Changing a minibinder against a PIN domain-containing protein

The target was a PIN domain-containing protein from Pseudomonadota.

Target sequence: MSMVLDTDVMVAALRSPGGASAELLSQVLVGDRTAMASVPLFVEYESVMSRSEHLKAAGAVVADVQNLLDVLAGVIEPVEIRYLWRPQLTDADDDMVLECAANGNARHLVTFNVADFKGPAERFGVRPLTPGQMLKETKP

Starting binder sequence: MITKKELKKEIKERFKEKFEEALDKAEESGEIKNKADRFKFIMKFIKEFAKEVREIIKEFEEENR

A model of the two together, with the target as the first chain:
Amino acid sequence: MSMVLDTDVMVAALRSPGGASAELLSQVLVGDRTAMASVPLFVEYESVMSRSEHLKAAGAVVADVQNLLDVLAGVIEPVEIRYLWRPQLTDADDDMVLECAANGNARHLVTFNVADFKGPAERFGVRPLTPGQMLKETKP
Amino acid sequence: MITKKELKKEIKERFKEKFEEALDKAEESGEIKNKADRFKFIMKFIKEFAKEVREIIKEFEEENR
Repeated sequence: MSMVLDTDVMVAALRSPGGASAELLSQVLVGDRTAMASVPLFVEYESVMSRSEHLKAAGAVVADVQNLLDVLAGVIEPVEIRYLWRPQLTDADDDMVLECAANGNARHLVTFNVADFKGPAERFGVRPLTPGQMLKETKP
Repeated sequence: MITKKELKKEIKERFKEKFEEALDKAEESGEIKNKADRFKFIMKFIKEFAKEVREIIKEFEEENR
């Protein structure tokens, strides 16, 4: 089951080890689920997750984020961006995540901002859903 | 003597072997009781593995001098 993780999900996993985002990311890291990412999306993960407010909330340092993403890069399915669709959403940063999902032919786009993606994602056959909803897509 | 591609493959294989063994042991010992413990364990393991990666890179550089 292929999916793309929005950056807000990555931040939530870092900040809330007991939450659905952290569980989902754990499943990706151990190989139970397959996630996809493009180079631009990976750069955004590092940039946003390394912001001081997120590091402080997580009790982490920049190196922890960098190490996590290095490991994630080793298990993630890379996506080459061949088609750019701009603008598609009210927020241009969301376009990057949707571009990754569309170019990768992902079935799911995991995000806390389902409403922002709902119409645009459906045009590419991509279903947006929350981390908690994504966990229910496999056997409980 | 080994290429950059071969080094990357060796690092990935070492991570997989050590991670699977460490995770299995942590689950068997009862160290992992819930979802939060599992994620915290994974983050701790990644931090420790980063030290080993640094050593692997040092060995690679010494062999290719």

All structures, and all judgments of whether binding rose, fell or held steady, were computed rather than measured.

The first trial made F15D in the binder's first helix and K47S in its second. Neither old residue had assignable contacts, because the starting design could not be placed reliably on the target. Once both changes were in the sequence, predicted affinity was lower, and they were dropped. The variant could not be placed either, leaving no structural explanation.

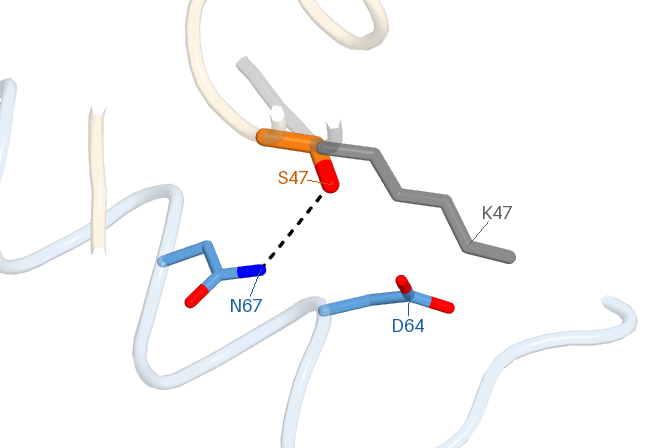
K47S near target D64 and N67, with the old side chain gray, the new one orange and target residues blue. Dashes in these pictures mark polar contacts in a single prediction; the description keeps to bonds found in a majority of the models.

Trial 2 returned to the starting design, with its undefined contacts, and made K16R, R38A and I42M. This combination was predicted to bind more tightly and became the best design so far. R16 formed a salt bridge with target D32 and a hydrogen bond to the backbone of target V30, while M42 lay against target S26 and L29. A38 made no lasting contact. Charge pairing and nonpolar packing may both have helped settle the binder, though no change was isolated.

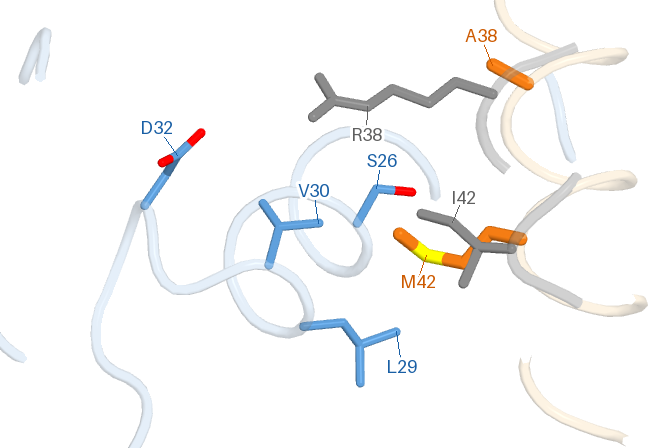
I42M and R38A, with target S26, L29, V30 and D32.

Trial 3 made F39M in the second helix, where the phenylalanine nestled among target A13, P17, A22 and L25. For this binder, the change was predicted to hinder binding greatly, and F39 stayed. The variant had no reliable placement, suggesting that this nonpolar patch suited a broad, rigid ring better than a flexible chain.

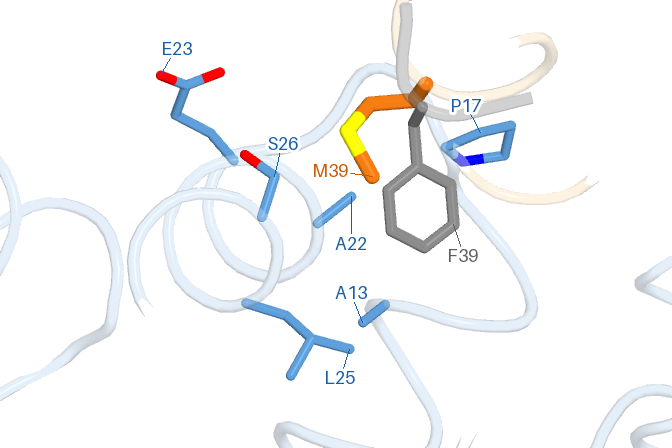
F39M, with target A13, P17, A22 and L25.

Trial 4 combined K8V, I46W and K47Y. K8 had hydrogen-bonded to the backbone of target A73, I46 had rested on target N67, L68 and V71, and K47 had grazed target N67. There was reason to expect much weaker binding, and the set was discarded. No dependable binding arrangement remained. Tryptophan may have crowded the interface, but either other change could have contributed.

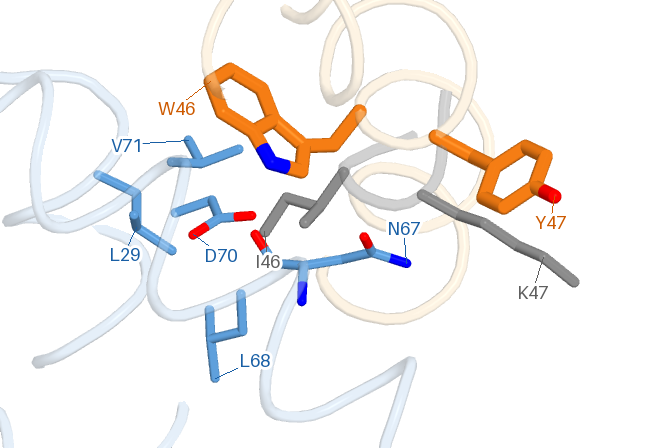
I46W and K47Y overlaid on the earlier design's pose, with target N67, L68 and V71.

Trial 5 made K47I alone, replacing the lysine that grazed target N67. With it in place, modelled binding was far weaker than for the best design so far, so K47 stayed. The binder lost its defined position, which so slight a contact does not explain.

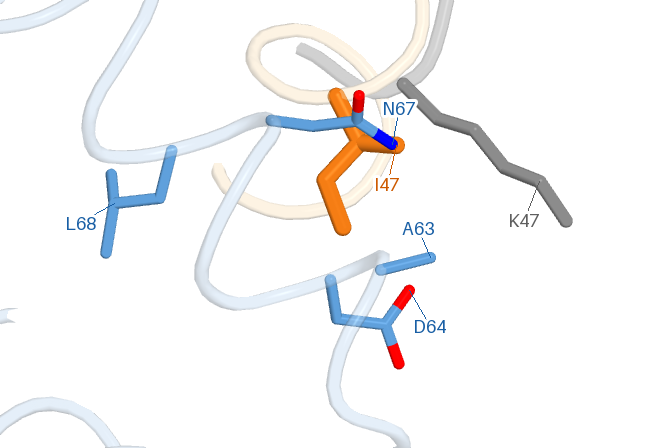
K47I overlaid on the earlier design's pose, with target D64, N67 and L68.

Trial 6 made F15Y, adding a hydroxyl to a first-helix ring that sat against target L29, V30 and V71. Were the binder to take this on, the predicted result would be a loss of binding, so F15 remained. The variant could not be placed with confidence, perhaps because burying a hydroxyl among nonpolar side chains costs it its hydrogen bonds to water.

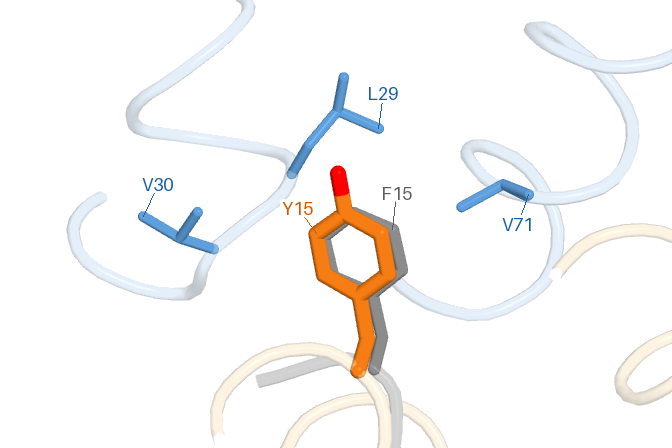
F15Y, with target L29, V30 and V71.

Trial 7 paired A36L with F39R. A36 had touched target P17, part of the patch covered by the binder's F39. Once both were in, computed affinity fell sharply, and neither was kept. No reliable arrangement emerged. A charge on that nonpolar patch was a plausible cause, although the larger leucine may also have interfered.

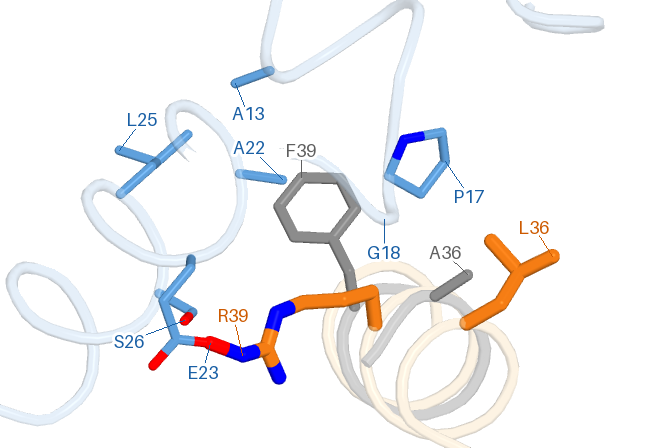
F39R and A36L, with target A13, P17, A22 and L25.

Trial 8 made K8R, replacing the first-helix lysine that bonded to the backbone of target A73. The prediction was much tighter binding, and the change was carried forward. R8 formed a salt bridge with target E77 and leaned on target P78, while binder V53 gained contact with target V71. Arginine's longer reach and flat, charged tip probably let it combine charge pairing with packing.

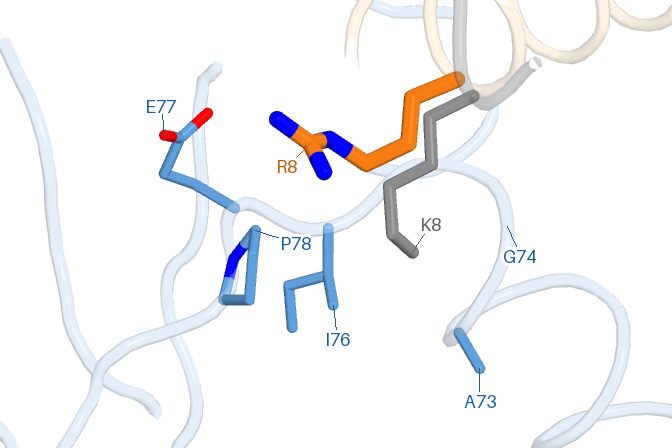
K8R, with target A73, E77 and P78.

Trial 9 made R54L in the second helix, where the arginine hydrogen-bonded to target N67 and formed a salt bridge with target D70. For this binder, the change was expected to hinder binding severely, and it was dropped. L54 made no persistent contact, and the loss of those polar links was the likely cause.

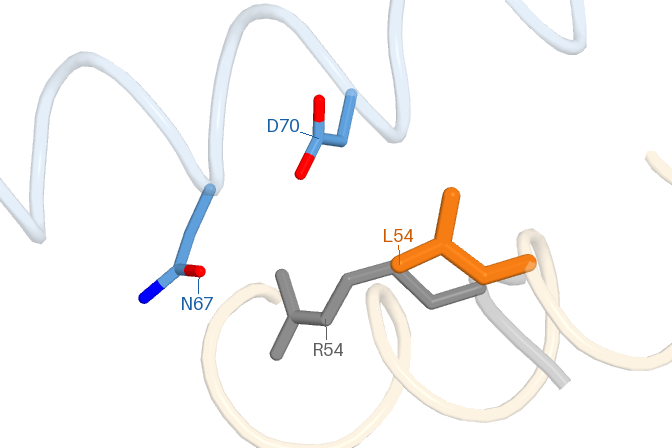
R54L, with target N67 and D70.

Trial 10 combined K12F, A36I and M42S. K12 had lain against target V75, A36 against target P17, and M42 against target S26 and L29. There was reason to expect far weaker binding, so none was kept. The binder's position became uncertain. Added bulk at 12 or 36, or lost packing at 42, could each have been responsible.

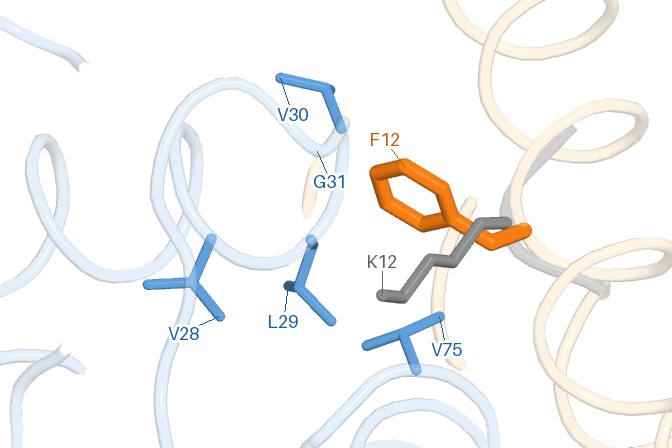
K12F overlaid on the earlier design's pose, with target V28, G31 and V75.

Trial 11 made K12Q, again replacing the lysine beside target V75. With it in place, predicted binding was stronger, giving a new best design so far. Q12 kept that contact, touched target G31 and hydrogen-bonded to the backbone of target V28. Binder R8 also reached target V75, while binder F19 and M42 lost touch with target V30 and L29, respectively. A neutral amide apparently suited the exposed backbone at the end of this target helix.

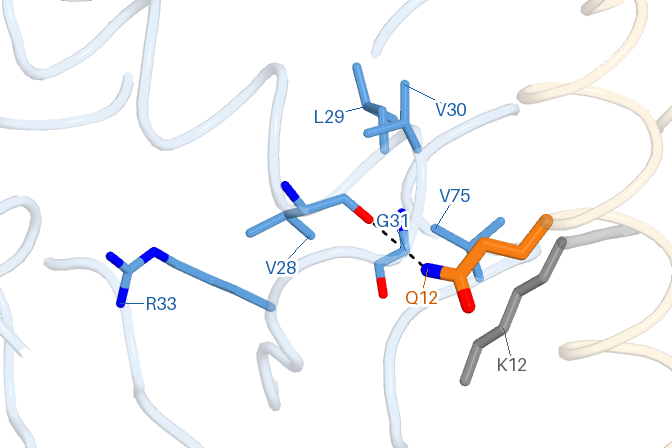
K12Q, with target V28, G31 and V75.

Trial 12 paired R8E with Q12R. By then R8 rested on target V75 and P78 and bonded to the backbone of target I76, while Q12 held its bond to target V28. Adopting both would bring a large predicted loss of binding, so the pair was discarded. E8 only brushed target G74 and P78, R12 bonded to the backbone of target V75 instead, and binder I11 lost contact with that valine. The first helix seemed less well anchored, and glutamate may have been repelled by target E77.

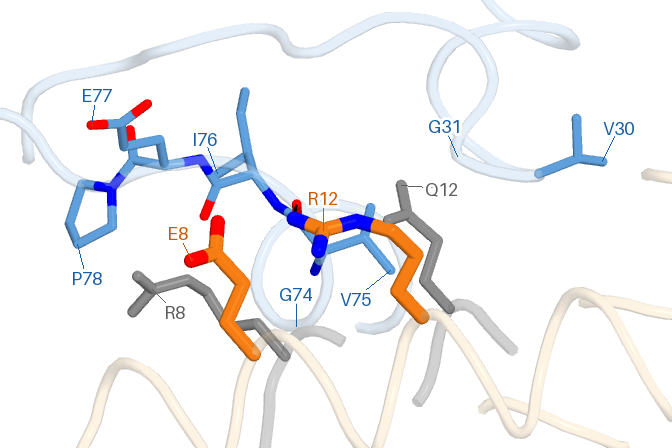
Q12R and R8E, with target G74, V75, E77 and P78.

Trial 13 made K9D and E28A in the first helix and E52I in the second, all at positions without lasting target contact. Once they were in, predicted affinity was about unchanged, and they were not retained. The new residues also stayed clear of the target, which probably explained the tolerance, although R8 lost its bond to target I76.

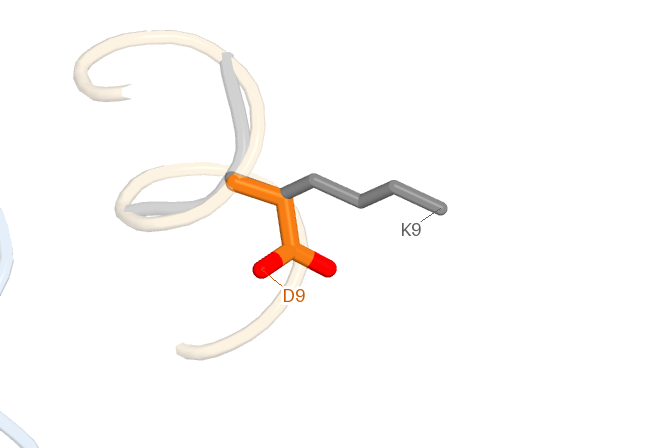
K9D, with no target residue close enough to draw.

Trial 14 paired K9D with N64H, near the binder's C-terminus. Neither old residue engaged the target. The variant was predicted to bind more tightly than the best design so far, and both changes were carried forward. Neither new residue engaged the target either, though R54 gained packing against target D70 and R8 lost its bond to target I76. These shifts did not clearly explain the gain.

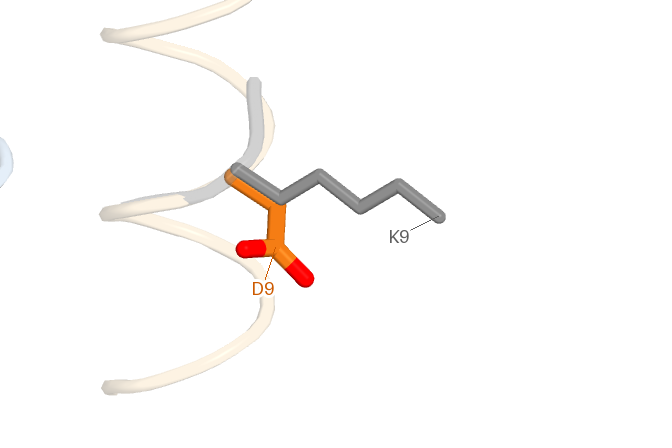
K9D, with no target residue within drawing distance.

Trial 15 made E48S and I57Q in the second helix. E48 had no regular target partner, and I57 skimmed target G74. For this binder, the pair was computed to be roughly neutral and was left out. The new residues behaved much like the old, consistent with peripheral positions, though R54 lost its extra packing against target D70.

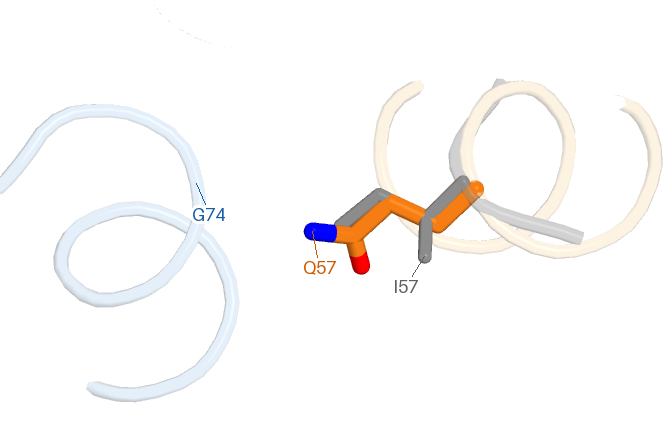
I57Q, with target G74.

Trial 16 made I46F, where the isoleucine now sat against target N67 and L68. There was reason to expect much weaker binding, so I46 stayed. The variant had no trustworthy placement. Like the earlier set containing tryptophan, this suggested too little room for an aromatic ring.

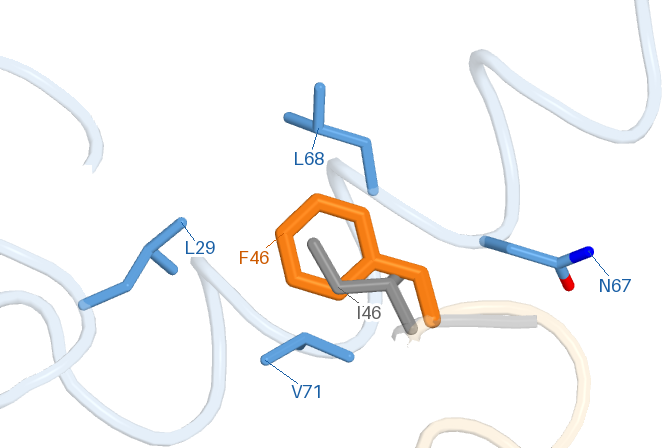
I46F, with target L29, N67, L68 and V71.

Trial 17 combined F15V and R16A. F15 had covered target L29, V30 and V71, while R16 had touched target V30, bonded to its backbone and paired with target D32. With both in place, modelled binding was far weaker, and they were dropped. V15 reached only target V75, and A16 still touched target V30 but lost the polar links. Binder R8 and I11 lost packing too. The shorter side chains probably left this surface poorly covered, though their effects could not be separated.

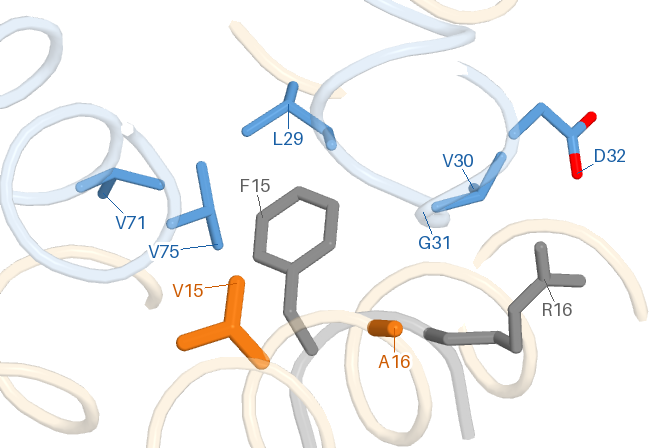
F15V and R16A, with target L29, V30, D32, V71 and V75.

Trial 18 paired M1L with I57Q. The N-terminal methionine had no stable target contact, and I57 skimmed target G74. Were the binder to take on both, the expected result would be improved binding, so this became the best design so far. L1 stayed off the target, Q57 brushed target A73 and G74, and R8 lost contact with target G74. Nothing here readily explained the gain.

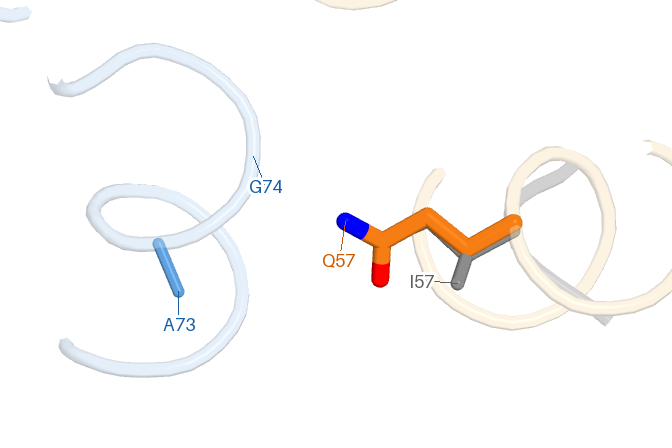
I57Q, with target A73 and G74.

Trial 19 combined Q12L, A36H and I46R. Q12 had bonded to the backbone of target V28 and touched target V30, G31 and V75. A36 had met target P17, and I46 target N67 and L68. Once these were in, predicted affinity was far lower, and none was kept. No reliable placement remained. A lost hydrogen bond, crowding near the proline or a buried charge could each have contributed.

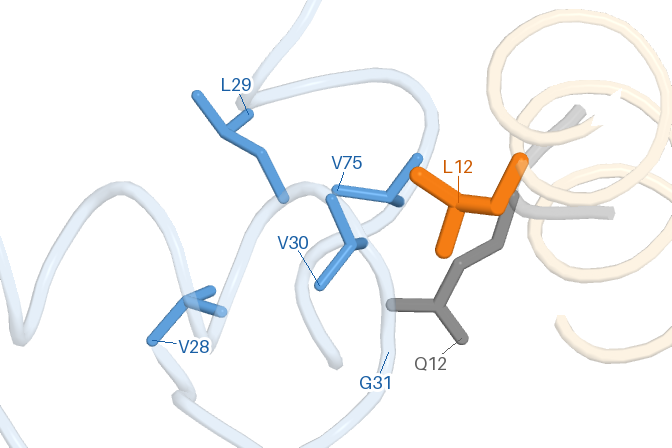
Q12L overlaid on the earlier design's pose, with target V28, V30, G31 and V75.

The best design overall came from trial 18 and carried M1L, K8R, K9D, K12Q, K16R, R38A, I42M, I57Q and N64H. It had a confidently modelled interface and was predicted to bind far better than the start.

Final binder sequence: LITKKELRDEIQERFREKFEEALDKAEESGEIKNKADAFKFMMKFIKEFAKEVREIQKEFEEEHR

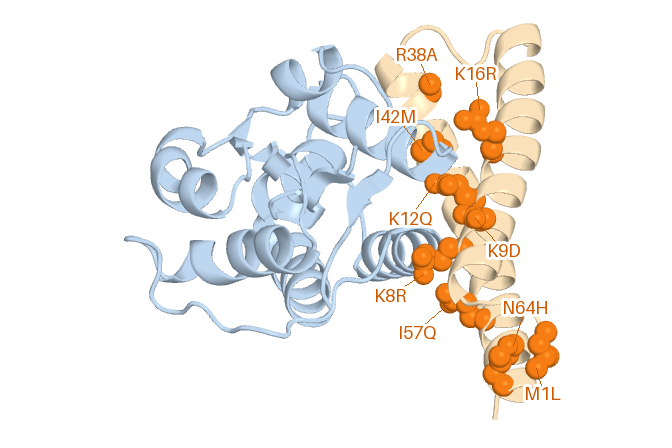
The final complex, with the target pale blue, the binder pale orange and side chains that differ from the start as orange spheres.

Against this target, the predictions favored a closely fitted nonpolar center: binder F15 on target L29, V30 and V71, binder F39 on target A13, P17, A22 and L25, and the aliphatic binder I46 on target N67 and L68, supported by binder M42 on target S26. Around it, they favored long polar side chains: binder R8 along target V75 and P78, binder Q12 bonding to the backbone of target V28, and binder R16 and R54 pairing with target D32 and D70, respectively.

On the binder, single changes argued against a hydroxyl on the ring at 15, methionine at 39, an aromatic ring at 46, and branched nonpolar replacements for K47 or R54. Acid at 8, bulk at 36 and shorter side chains at 15, 16 or 42 also looked unfavorable, but were tested only in combinations. The positions tried that lacked lasting target contact were more forgiving.